Mutating an antibody Fv against a retron-type reverse transcriptase-like protein

The target was a retron-type reverse transcriptase-like protein from Clostridia, possibly a single domain of it. The site was a mostly helical surface, with hydrophobic side chains set among charged ones.

Target sequence: MKYYSLIDKVYRIENLKKAYGAVKANNGAPGVDGQTVRAFGENLDDEIVKLHLELKTGTYRPSPVLRVEIPKPDGGKRLLGIPTVRDRVVQQALLNVLQPIFD

Starting Fv: VH: EVQLVQSGAELKKPGESLKISCKASGYTSDVLLIVWVRQMPGEGLEWMGSILPDEDYPRYSLSFEGRVTFSVDKSTTTAYLQWSSLKVSDSAIYYCARFQPKTPGYWSLDPWGQGTLVTVSS VL: DIVMTQSPSSLSASVGDRVTITCRASQSIRKELNWYQQKPGKAPKVLIYAADKLESGIPSRFSGSGSGSHFTLTISSLQPEDFATYYCQEDFKILRATFGQGTKVEIK

Predicted starting complex, target first:
Amino acid sequence: MKYYSLIDKVYRIENLKKAYGAVKANNGAPGVDGQTVRAFGENLDDEIVKLHLELKTGTYRPSPVLRVEIPKPDGGKRLLGIPTVRDRVVQQALLNVLQPIFD
Amino acid sequence: EVQLVQSGAELKKPGESLKISCKASGYTSDVLLIVWVRQMPGEGLEWMGSILPDEDYPRYSLSFEGRVTFSVDKSTTTAYLQWSSLKVSDSAIYYCARFQPKTPGYWSLDPWGQGTLVTVSS
Amino acid sequence: DIVMTQSPSSLSASVGDRVTITCRASQSIRKELNWYQQKPGKAPKVLIYAADKLESGIPSRFSGSGSGSHFTLTISSLQPEDFATYYCQEDFKILRATFGQGTKVEIK
């Protein structure tokens, strides 16, 4: 009997492509690598296979977030962390698998 | 240690079919993305296409789409390159190689098979 | 598909010479570029990955540099065993990657 693993569901090609669809719909600024949502999509099959294989082999590592300062109404600063598009796709792929379980 | 061992040299006539093999041996659980490369006599390396063994997910370069077929037998960890009808212009050395991650986002071809010489002549 | 253009197509050099080979990509591939060495009758082997990282077991006289669309391979002091053909190859489009045309290095 084969043991069941949630990571196998996360790195499925179909799930990673679905995850990109959600990231594309939300759009957003690029992270530290400068790769836009559009640029990721222009090379979608290659990018998805890279993520698939990195997740499957345990070699995937998230990049640092891009730190952005946004002014507060009171004159201070708020820090935002913008993940790379790659990392947002992985985060969404995880959500796709975990959301139904906790629903 | 992963090794890729290819089938032996072939001497064929135009119009014949051919299927050559690339078997992974050693620690076979790490065969991720198999790539086929053609090298015509005296010429450079030419990428033919790739296949994901676990997903049966072949992708061909435009020059080879419709001309060759990639397949995998997962039970023997063997990839195959196949022609339905050989031409004299298919005479070349054919390599298989594993495309593997080095660091996140960066890949290289390692290892390579020893190559299979295919000679097509009348 | 990405076009990889190497120069020169061939060169002759003496033992001890510094040799430089260039590779240009038709679009930015960041640092997603490999260098391979192929000796006659042998399969290629990887020398450099990620544009500038030396593969384990490769002599330190080999080095790579570049980013974007312009890359170089340098052999700081050419040895007799370095006569071979050298290829650049991008891993930006992993499913349909391409090679440069190759650069043949001949030892005088």
């Amino acid at each position: 009997m084969k043991y069941y693993s949630l990571i196998d569901k996360v790195y499925r090609i179909e799930n990673l492509k679905k995850a990109y669809g959600a990231v594309k719909a939300n759009n957003g600024a690029p992270g530290v690598d400068g790769q836009t949502v559009r640029a990721f999509g222009e090379n979608l099959d290659d990018e998805i296979v890279k993520l698939h294989l990195e997740l499957k082999t345990g070699t995937y590592r998230p990049s640092p977030v891009l730190r952005v300062e946004i002014p507060k109404p009171d004159g201070g600063k708020r820090l935002l962390g913008i993940p790379t598009v790659r990392d947002r796709v992985v985060q969404q792929a995880l959500l796709n698998v975990l959301q139904p379980i906790f629903d | 240690e992963v090794q890729l061992v290819q089938s032996g040299a072939e001497l064929k006539k135009p119009g014949e079919s051919l299927k050559i093999s690339c078997k992974a041996s050693g620690y076979t659980s790490d065969v991720l993305l198999i790539v086929w490369v053609r090298q015509m006599p005296g010429e450079g390396l030419e990428w033919m296409g790739s296949i994901l063994p676990d997903e049966d997910y072949p992708r061909y370069s435009l020059s080879f789409e419709g001309r060759v077929t990639f397949s995998v037998d997962k039970s023997t960890t063997t990839a195959y390159l196949q022609w339905s009808s050989l031409k004299v212009s298919d005479s070349a050395i054919y390599y298989c190689a594993r495309f593997q991650p080095k660091t996140p986002g960066y890949w290289s071809l390692d290892p390579w098979g020893q190559g299979t010489l295919v000679t097509v002549s009348s | 598909d990405i076009v990889m253009t190497q120069s020169p197509s061939s060169l002759s050099a003496s033992v001890g010479d510094r040799v430089t080979i260039t590779c240009r990509a038709s679009q930015s591939i960041r640092k997603e570029l490999n260098w391979y060495q192929q000796k006659p009758g042998k399969a290629p082997k990887v020398l450099i990955y990620a544009a500038d990282k030396l593969e384990s077991g490769i002599p330190s006289r080999f080095s790579g540099s570049g980013s974007g669309s312009h890359f170089t391979l340098t052999i700081s002091s050419l040895q007799p065993e370095d006569f071979a053909t050298y290829y650049c190859q991008e891993d930006f489009k992993i499913l349909r990657a391409t090679f440069g045309q190759g650069t043949k290095v001949e030892i005088k």

The site centred on the stretch from Asn43 to Thr57, with Ile13, Gln35, Thr59, Arg61 and Arg86 around it. Binder residues are labelled HC (heavy chain) or LC (light chain), and unlabelled residues are the target's. Numbering is sequential along each chain and follows no antibody scheme. All structures and effects on binding are a prediction model's estimates, and none was measured.

Round 1. Tryptophan in place of HC Leu32, in CDR-H1, left predicted affinity about unchanged. The leucine had rested against Leu53 and Thr57, whereas the larger ring only grazed Leu53. New contacts from HC Leu52 to Ile13 and HC Tyr57 to Val49 may have offset the loss. The starting design was retained.

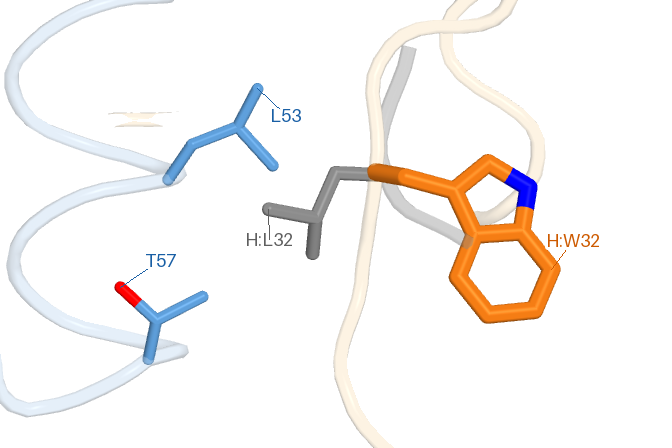
Tryptophan in place of HC Leu32 near Leu53 and Thr57, with the old side chain gray, the new one orange and target residues blue. These views use one predicted model apiece and draw its polar contacts as dashes; the description keeps to bonds found in a majority of the models.

Round 2. With glycine in place of HC Leu32, the Fv was predicted to bind more tightly. Glycine gave up most of the leucine's contact, but HC Asp30 gained a backbone hydrogen bond to Lys56, HC Asp54 bonded to His52, and HC Leu52 reached Ile13. Removing the side chain may have let the neighbouring loops settle. This became the best design so far.

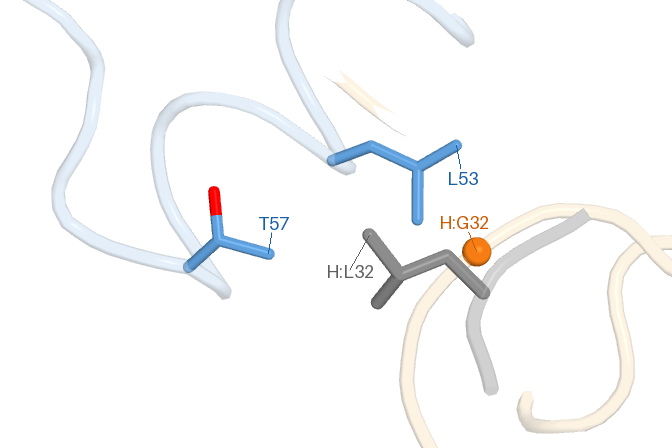
Glycine in place of HC Leu32, with Leu53 and Thr57.

Round 3. Aspartate in place of HC Tyr57, together with threonine in place of LC Ile94, was inferior by the score and was dropped. The tyrosine, in CDR-H2, had lain against Ile13, Asp45 and Val49 and hydrogen-bonded to Lys17 and Asp45. The short aspartate made no lasting contact. The threonine, in CDR-L3, kept the isoleucine's contacts and added a hydrogen bond to the Asp46 backbone. Losing the ring was a plausible cause, though neither mutation was tested alone.

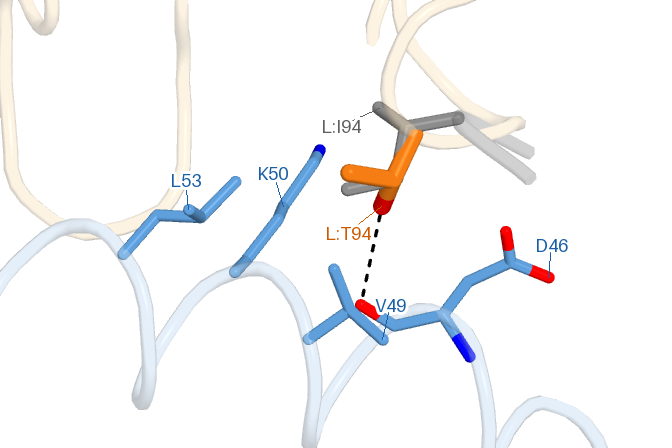
Threonine in place of LC Ile94, with Asp46, Val49, Lys50 and Leu53.

Round 4. Proline in place of HC Arg59, again with threonine in place of LC Ile94, lowered predicted affinity. The arginine, in CDR-H2, had formed a salt bridge with Asp45, despite lying near the like-charged Lys17. Proline made no steady contact, the threonine behaved as before, and the pose shifted. The lost bridge may have mattered, but the threonine was common to both rounds and could also have contributed. The pair was discarded.

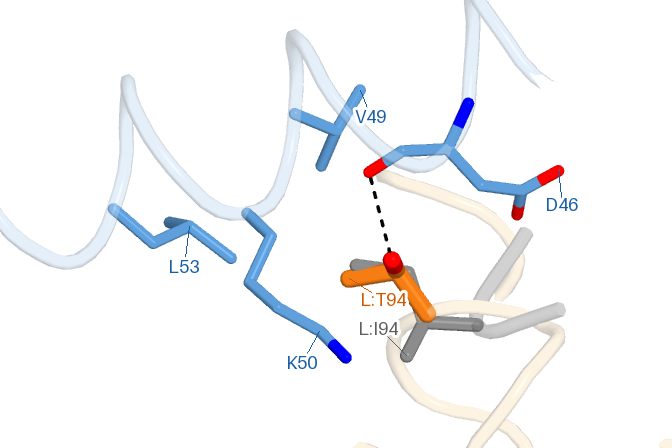
Threonine in place of LC Ile94, with Asp46, Val49, Lys50 and Leu53.

Round 5. Threonine in place of HC Gly32 and leucine in place of LC Ile94 were together expected to hurt, and were not kept. Threonine brushed Leu53 just as glycine had. Leucine preserved the backbone bond to Asp46 and the packing against Val49 and Lys50, and leaned on Asp46 too. The contacts did not explain the decline.

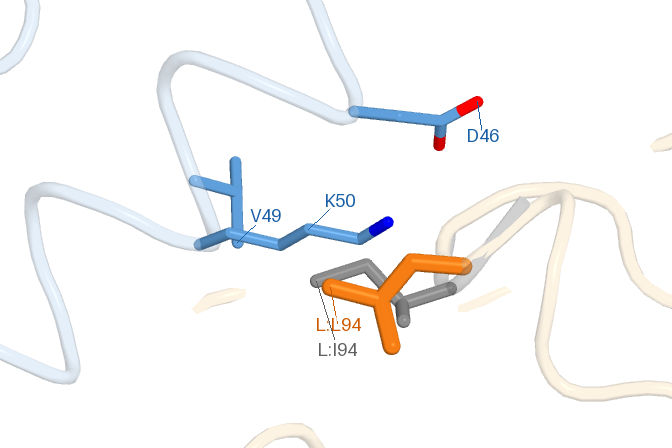
Leucine in place of LC Ile94, with Asp46, Val49 and Lys50.

Round 6. Valine in place of HC Trp107, in CDR-H3, raised predicted affinity. The tryptophan had lain against Lys50 and Leu53, while valine had no steady contact. However, HC Leu33 now met Leu53, and LC Asp91 gained a backbone hydrogen bond to Lys50, although some heavy-chain contacts were lost. The bulky ring had perhaps kept other residues from the helix. This design was carried forward.

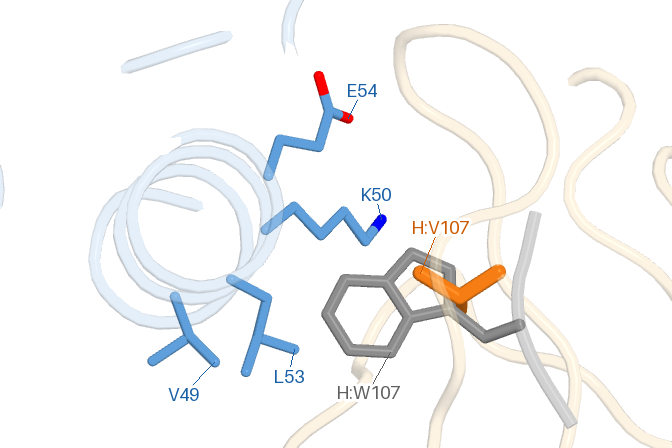
Valine in place of HC Trp107, with Val49, Lys50, Leu53 and Glu54.

Round 7. Alanine in place of HC Thr103, combined with asparagine in place of LC Glu32, was superior by the score. HC position 103, in CDR-H3, only skimmed Glu54 before and after. The glutamate, in CDR-L1, had bridged to Lys50 but also sat close to the like-charged Glu47, and neutral asparagine removed both interactions. Lys50 gained a backbone bond from HC Gly105 and lost one from LC Phe92. Relief of repulsion may have helped, but the mutations were not separated. Both entered the best design so far.

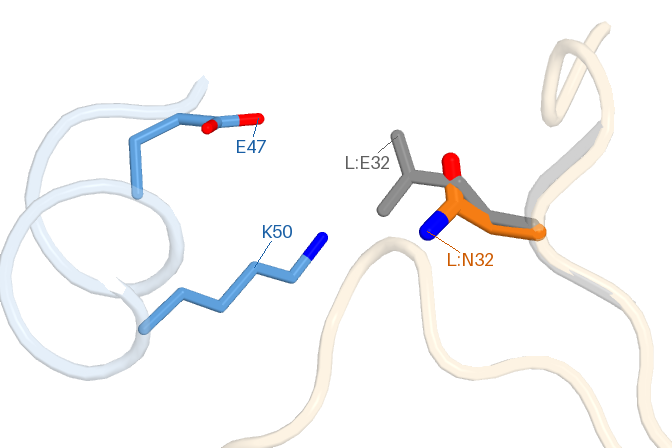
Asparagine in place of LC Glu32, with Glu47 and Lys50.

Round 8. With aspartate in place of HC Gly105, in CDR-H3, the Fv was predicted to bind more weakly. The backbone bonds to Lys50 and Glu54 survived, and the carboxylate added a salt bridge to Lys50 while coming close to Glu47. Repulsion may have contributed, or the loop may simply have favored glycine's flexibility. Glycine stayed.

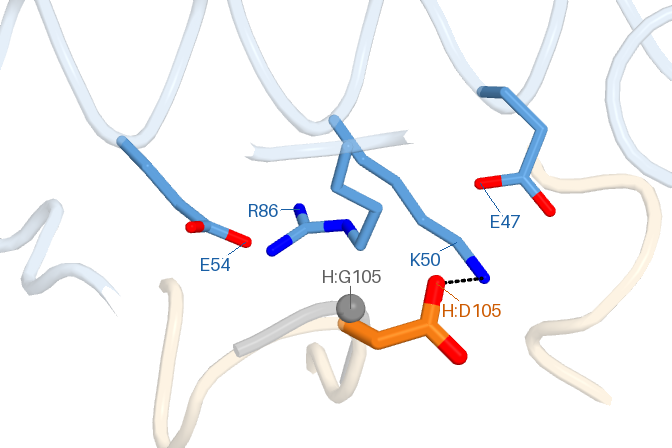
Aspartate in place of HC Gly105, with Glu47, Lys50, Glu54 and Arg86.

Round 9. Tyrosine in place of LC Lys93, in CDR-L3, was expected to hurt. The lysine had hydrogen-bonded to Asn43. The ring instead lay against Asn43 and Asp46, and LC Phe92 lost its packing with Asn43. This polar patch seemed better served by a flexible hydrogen-bond donor, and lysine was retained.

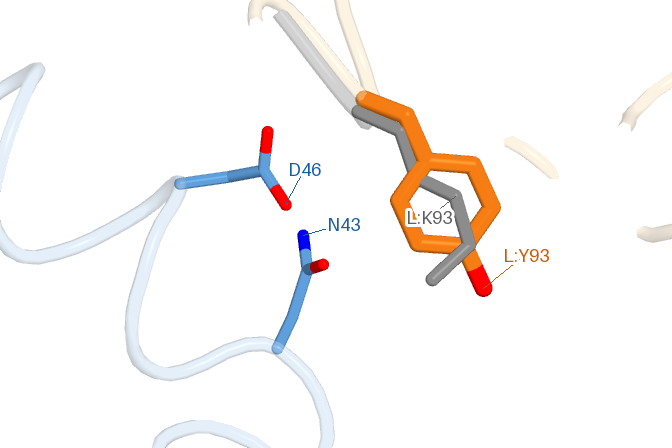
Tyrosine in place of LC Lys93, with Asn43 and Asp46.

Round 10. Lysine in place of LC Arg30, in CDR-L1, made no appreciable difference by the score and was not adopted. It kept the positive charge but only brushed Gln35, against which the arginine had rested. That peripheral contact apparently counted for little.

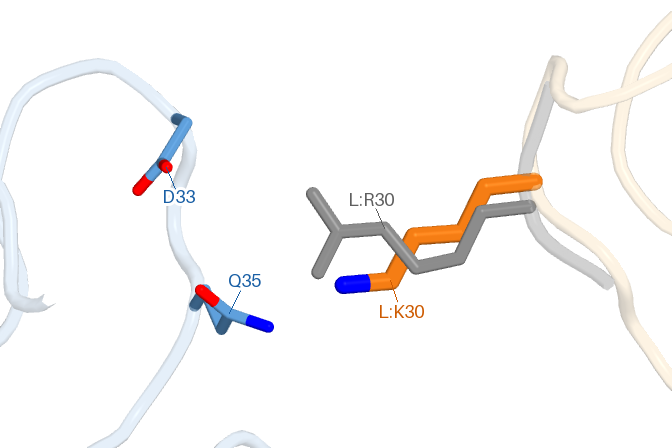
Lysine in place of LC Arg30, with Asp33 and Gln35.

Round 11. Isoleucine in place of both HC Leu33 and HC Ala103 gave lower predicted affinity. The leucine, in CDR-H1, had sat against Leu53, whereas isoleucine only grazed Leu53 and Val49. HC position 103 remained marginal to Glu54, and HC Leu52 lost Ile13. Looser hydrophobic packing was a possible cause, though the paired mutations left this uncertain. Neither was kept.

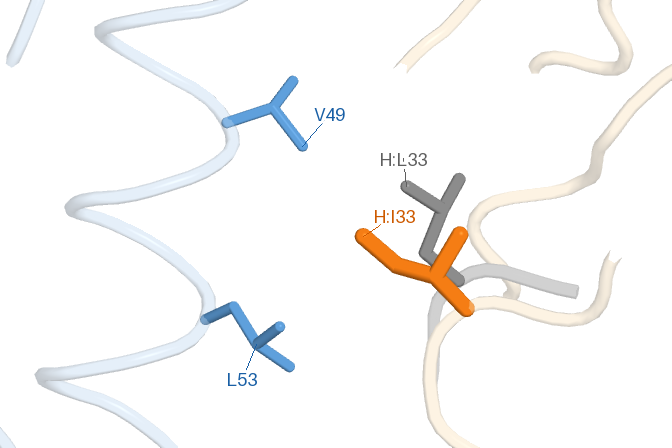
Isoleucine in place of HC Leu33, with Val49 and Leu53.

Round 12. Asparagine in place of HC Pro101, in CDR-H3, was inferior by the score. Proline had contacted Leu53 and Glu54. Asparagine kept Glu54 and hydrogen-bonded to Thr57 and Thr59, but let go of Leu53. The new bonds presumably did not repay the loss of nonpolar contact and loop rigidity, and proline stayed.

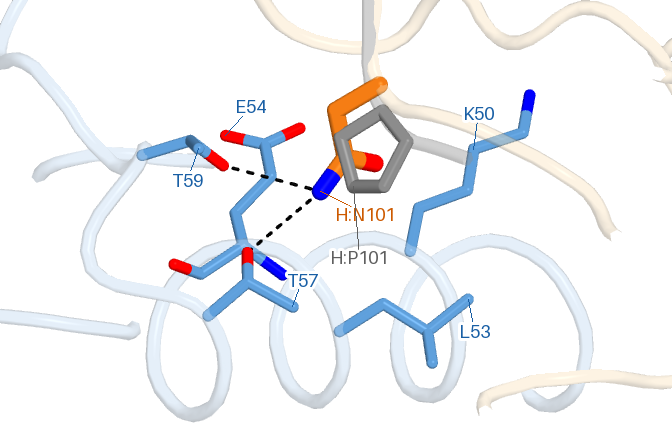
Asparagine in place of HC Pro101, with Lys50, Leu53, Glu54, Thr57 and Thr59.

Round 13. Valine in place of HC Gly105 was predicted to weaken binding and was set aside. It kept both backbone bonds and reached Arg86, but LC Phe92 lost packing with Asn43, as did LC Ile94 with Asp46. Since an uncharged residue also fared poorly, the difficulty here was probably in accommodating a side chain at all.

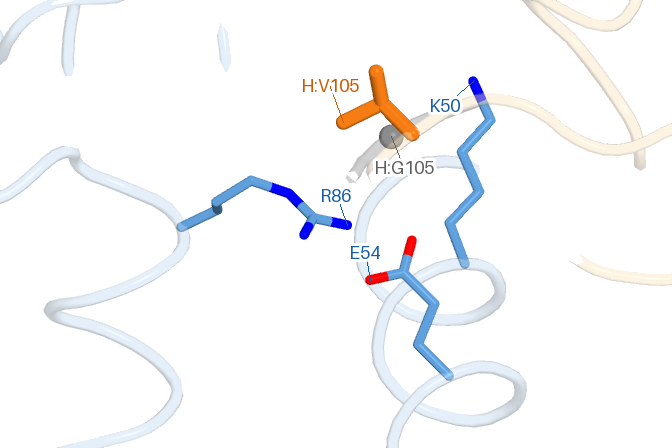
Valine in place of HC Gly105, with Lys50, Glu54 and Arg86.

Round 14. Histidine in place of HC Pro104, in CDR-H3, left predicted affinity much the same. Proline had only skirted Glu54, Arg61 and Arg86. Histidine lay against Arg61 and hydrogen-bonded to its backbone, to Ser63 and, through its own backbone, to Glu54. Such bonds at the rim may merely have replaced bonds to water. The mutation was not carried forward.

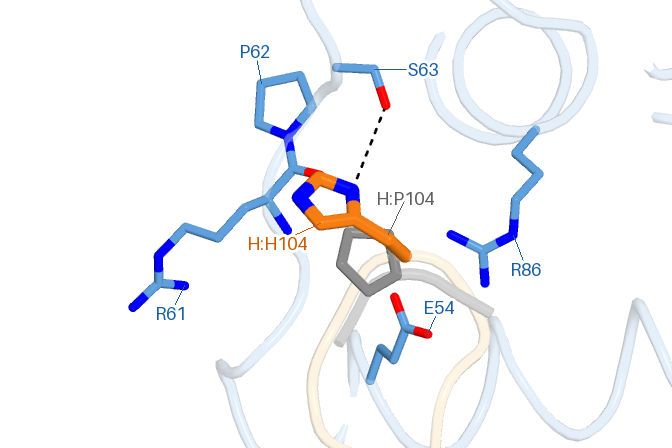
Histidine in place of HC Pro104, with Glu54, Arg61, Pro62, Ser63 and Arg86.

Round 15. With arginine in place of LC Ile94, predicted affinity was far lower. The backbone bond to Asp46 remained, but the packing against Asp46, Val49 and Lys50 vanished. The backbone bonds from LC Asp91 to Lys50 and LC Phe92 to Asn43 also went, although LC Asp91 gained a salt bridge to Lys50. A long cation evidently fitted poorly beside Val49 and Lys50, so isoleucine stayed.

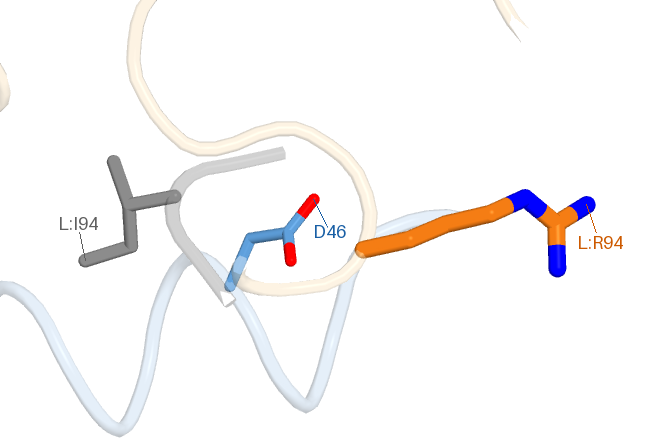
Arginine in place of LC Ile94 near Asp46, with the old binder overlaid on the new pose.

Round 16. Proline in place of LC Leu95, in CDR-L3, was expected to hurt and was discarded. Leucine had covered Asp45, Asp46 and Val49 and made a backbone hydrogen bond to Asp46. Proline, which has no amide hydrogen to donate, kept only a faint touch on Val49. New contacts from HC Glu55 to Arg12, Ile13 and His52 apparently did not compensate.

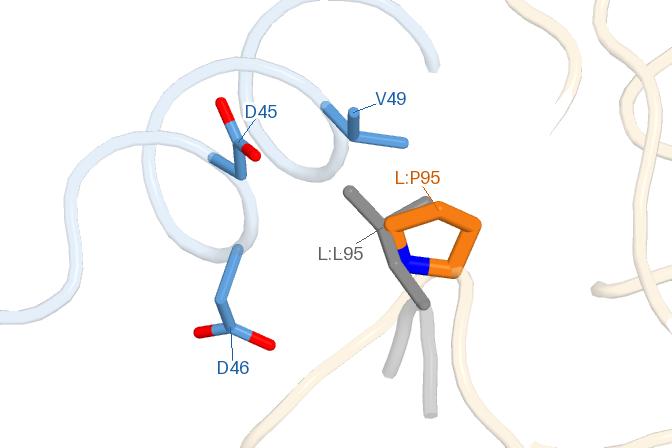
Proline in place of LC Leu95, with Asp45, Asp46 and Val49.

Round 17. Histidine in place of both HC Gly105 and LC Ile94 was far inferior by the score. The HC histidine met Arg86 but lost glycine's backbone bonds to Lys50 and Glu54. The LC histidine lay against Asn43 and Asp46, without the backbone bond or the contacts with Val49 and Lys50. Both CDR3 loops thus lost bonds to the helix, though the cost could not be divided between the mutations. Neither was retained.

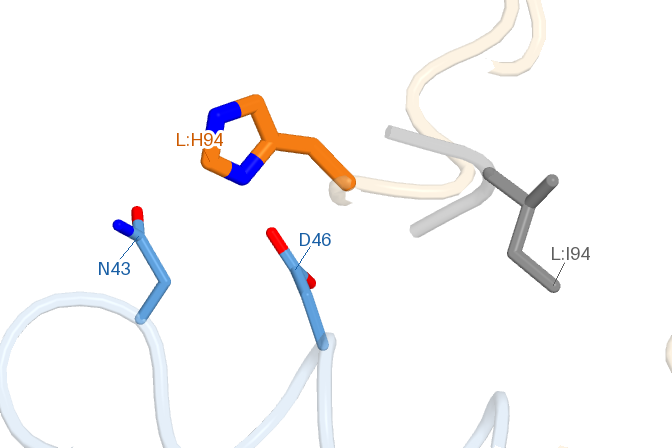
Histidine in place of LC Ile94 near Asn43 and Asp46, with the old binder overlaid on the new pose.

Round 18. Proline in place of LC Arg30 had no clear effect on predicted affinity and was not adopted. The Gln35 contact disappeared, as did that of HC Leu52 with Ile13. As with lysine, the result suggested that this position contributed little.

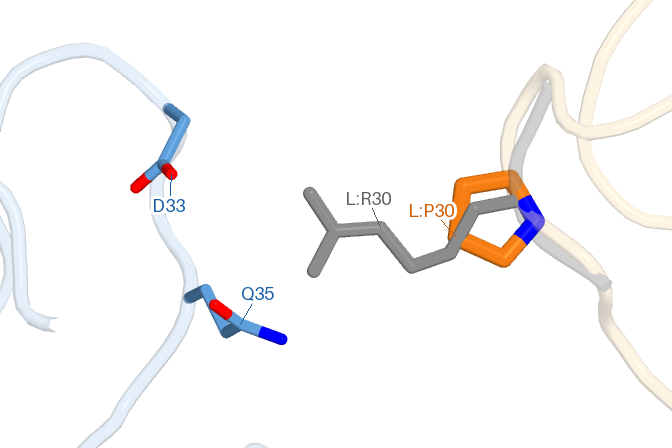
Proline in place of LC Arg30, with Asp33 and Gln35.

The best design overall came from round 7 and carried HC Gly32, HC Ala103, HC Val107 and LC Asn32. It was far superior to the start by the score, and its interface was predicted with confidence.

Final Fv: VH: EVQLVQSGAELKKPGESLKISCKASGYTSDVGLIVWVRQMPGEGLEWMGSILPDEDYPRYSLSFEGRVTFSVDKSTTTAYLQWSSLKVSDSAIYYCARFQPKAPGYVSLDPWGQGTLVTVSS VL: DIVMTQSPSSLSASVGDRVTITCRASQSIRKNLNWYQQKPGKAPKVLIYAADKLESGIPSRFSGSGSGSHFTLTISSLQPEDFATYYCQEDFKILRATFGQGTKVEIK

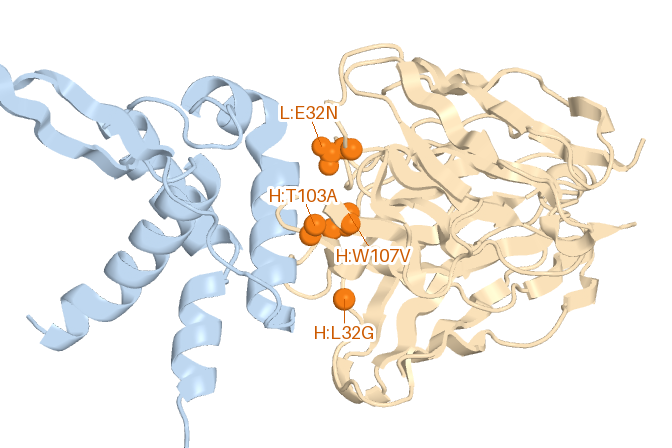
The whole final complex, with the target pale blue, the binder pale orange and the side chains that differ from the start as orange spheres.

For this target, the predictions favored close backbone contact from both CDR3 loops, supported by moderate-sized nonpolar side chains. In CDR-L3, LC Asp91, LC Phe92, LC Ile94 and LC Leu95 made backbone bonds to Asn43, Asp46 and Lys50. The aliphatic LC Ile94 and LC Leu95 also covered Val49, and LC Lys93 supplied a polar partner for Asn43. In CDR-H3, glycine was preferred at HC position 105, bonding to Lys50 and Glu54. HC Pro101 and HC Leu33 gave Leu53 nonpolar partners. HC Leu52 covered Ile13, Val49 and His52, while the acidic HC Asp30 and HC Asp54 paired with Lys56.

The predictions also favored glycine at HC position 32, a smaller residue than tryptophan at HC position 107 and, less certainly, a neutral residue near Glu47 and retention of HC Tyr57 and HC Arg59. They argued against arginine at LC position 94, proline at LC position 95, tyrosine at LC position 93, side chains at HC position 105, and trading contact with Leu53 for polar bonds. Changes at LC Arg30 and HC Pro104 were predicted to matter little.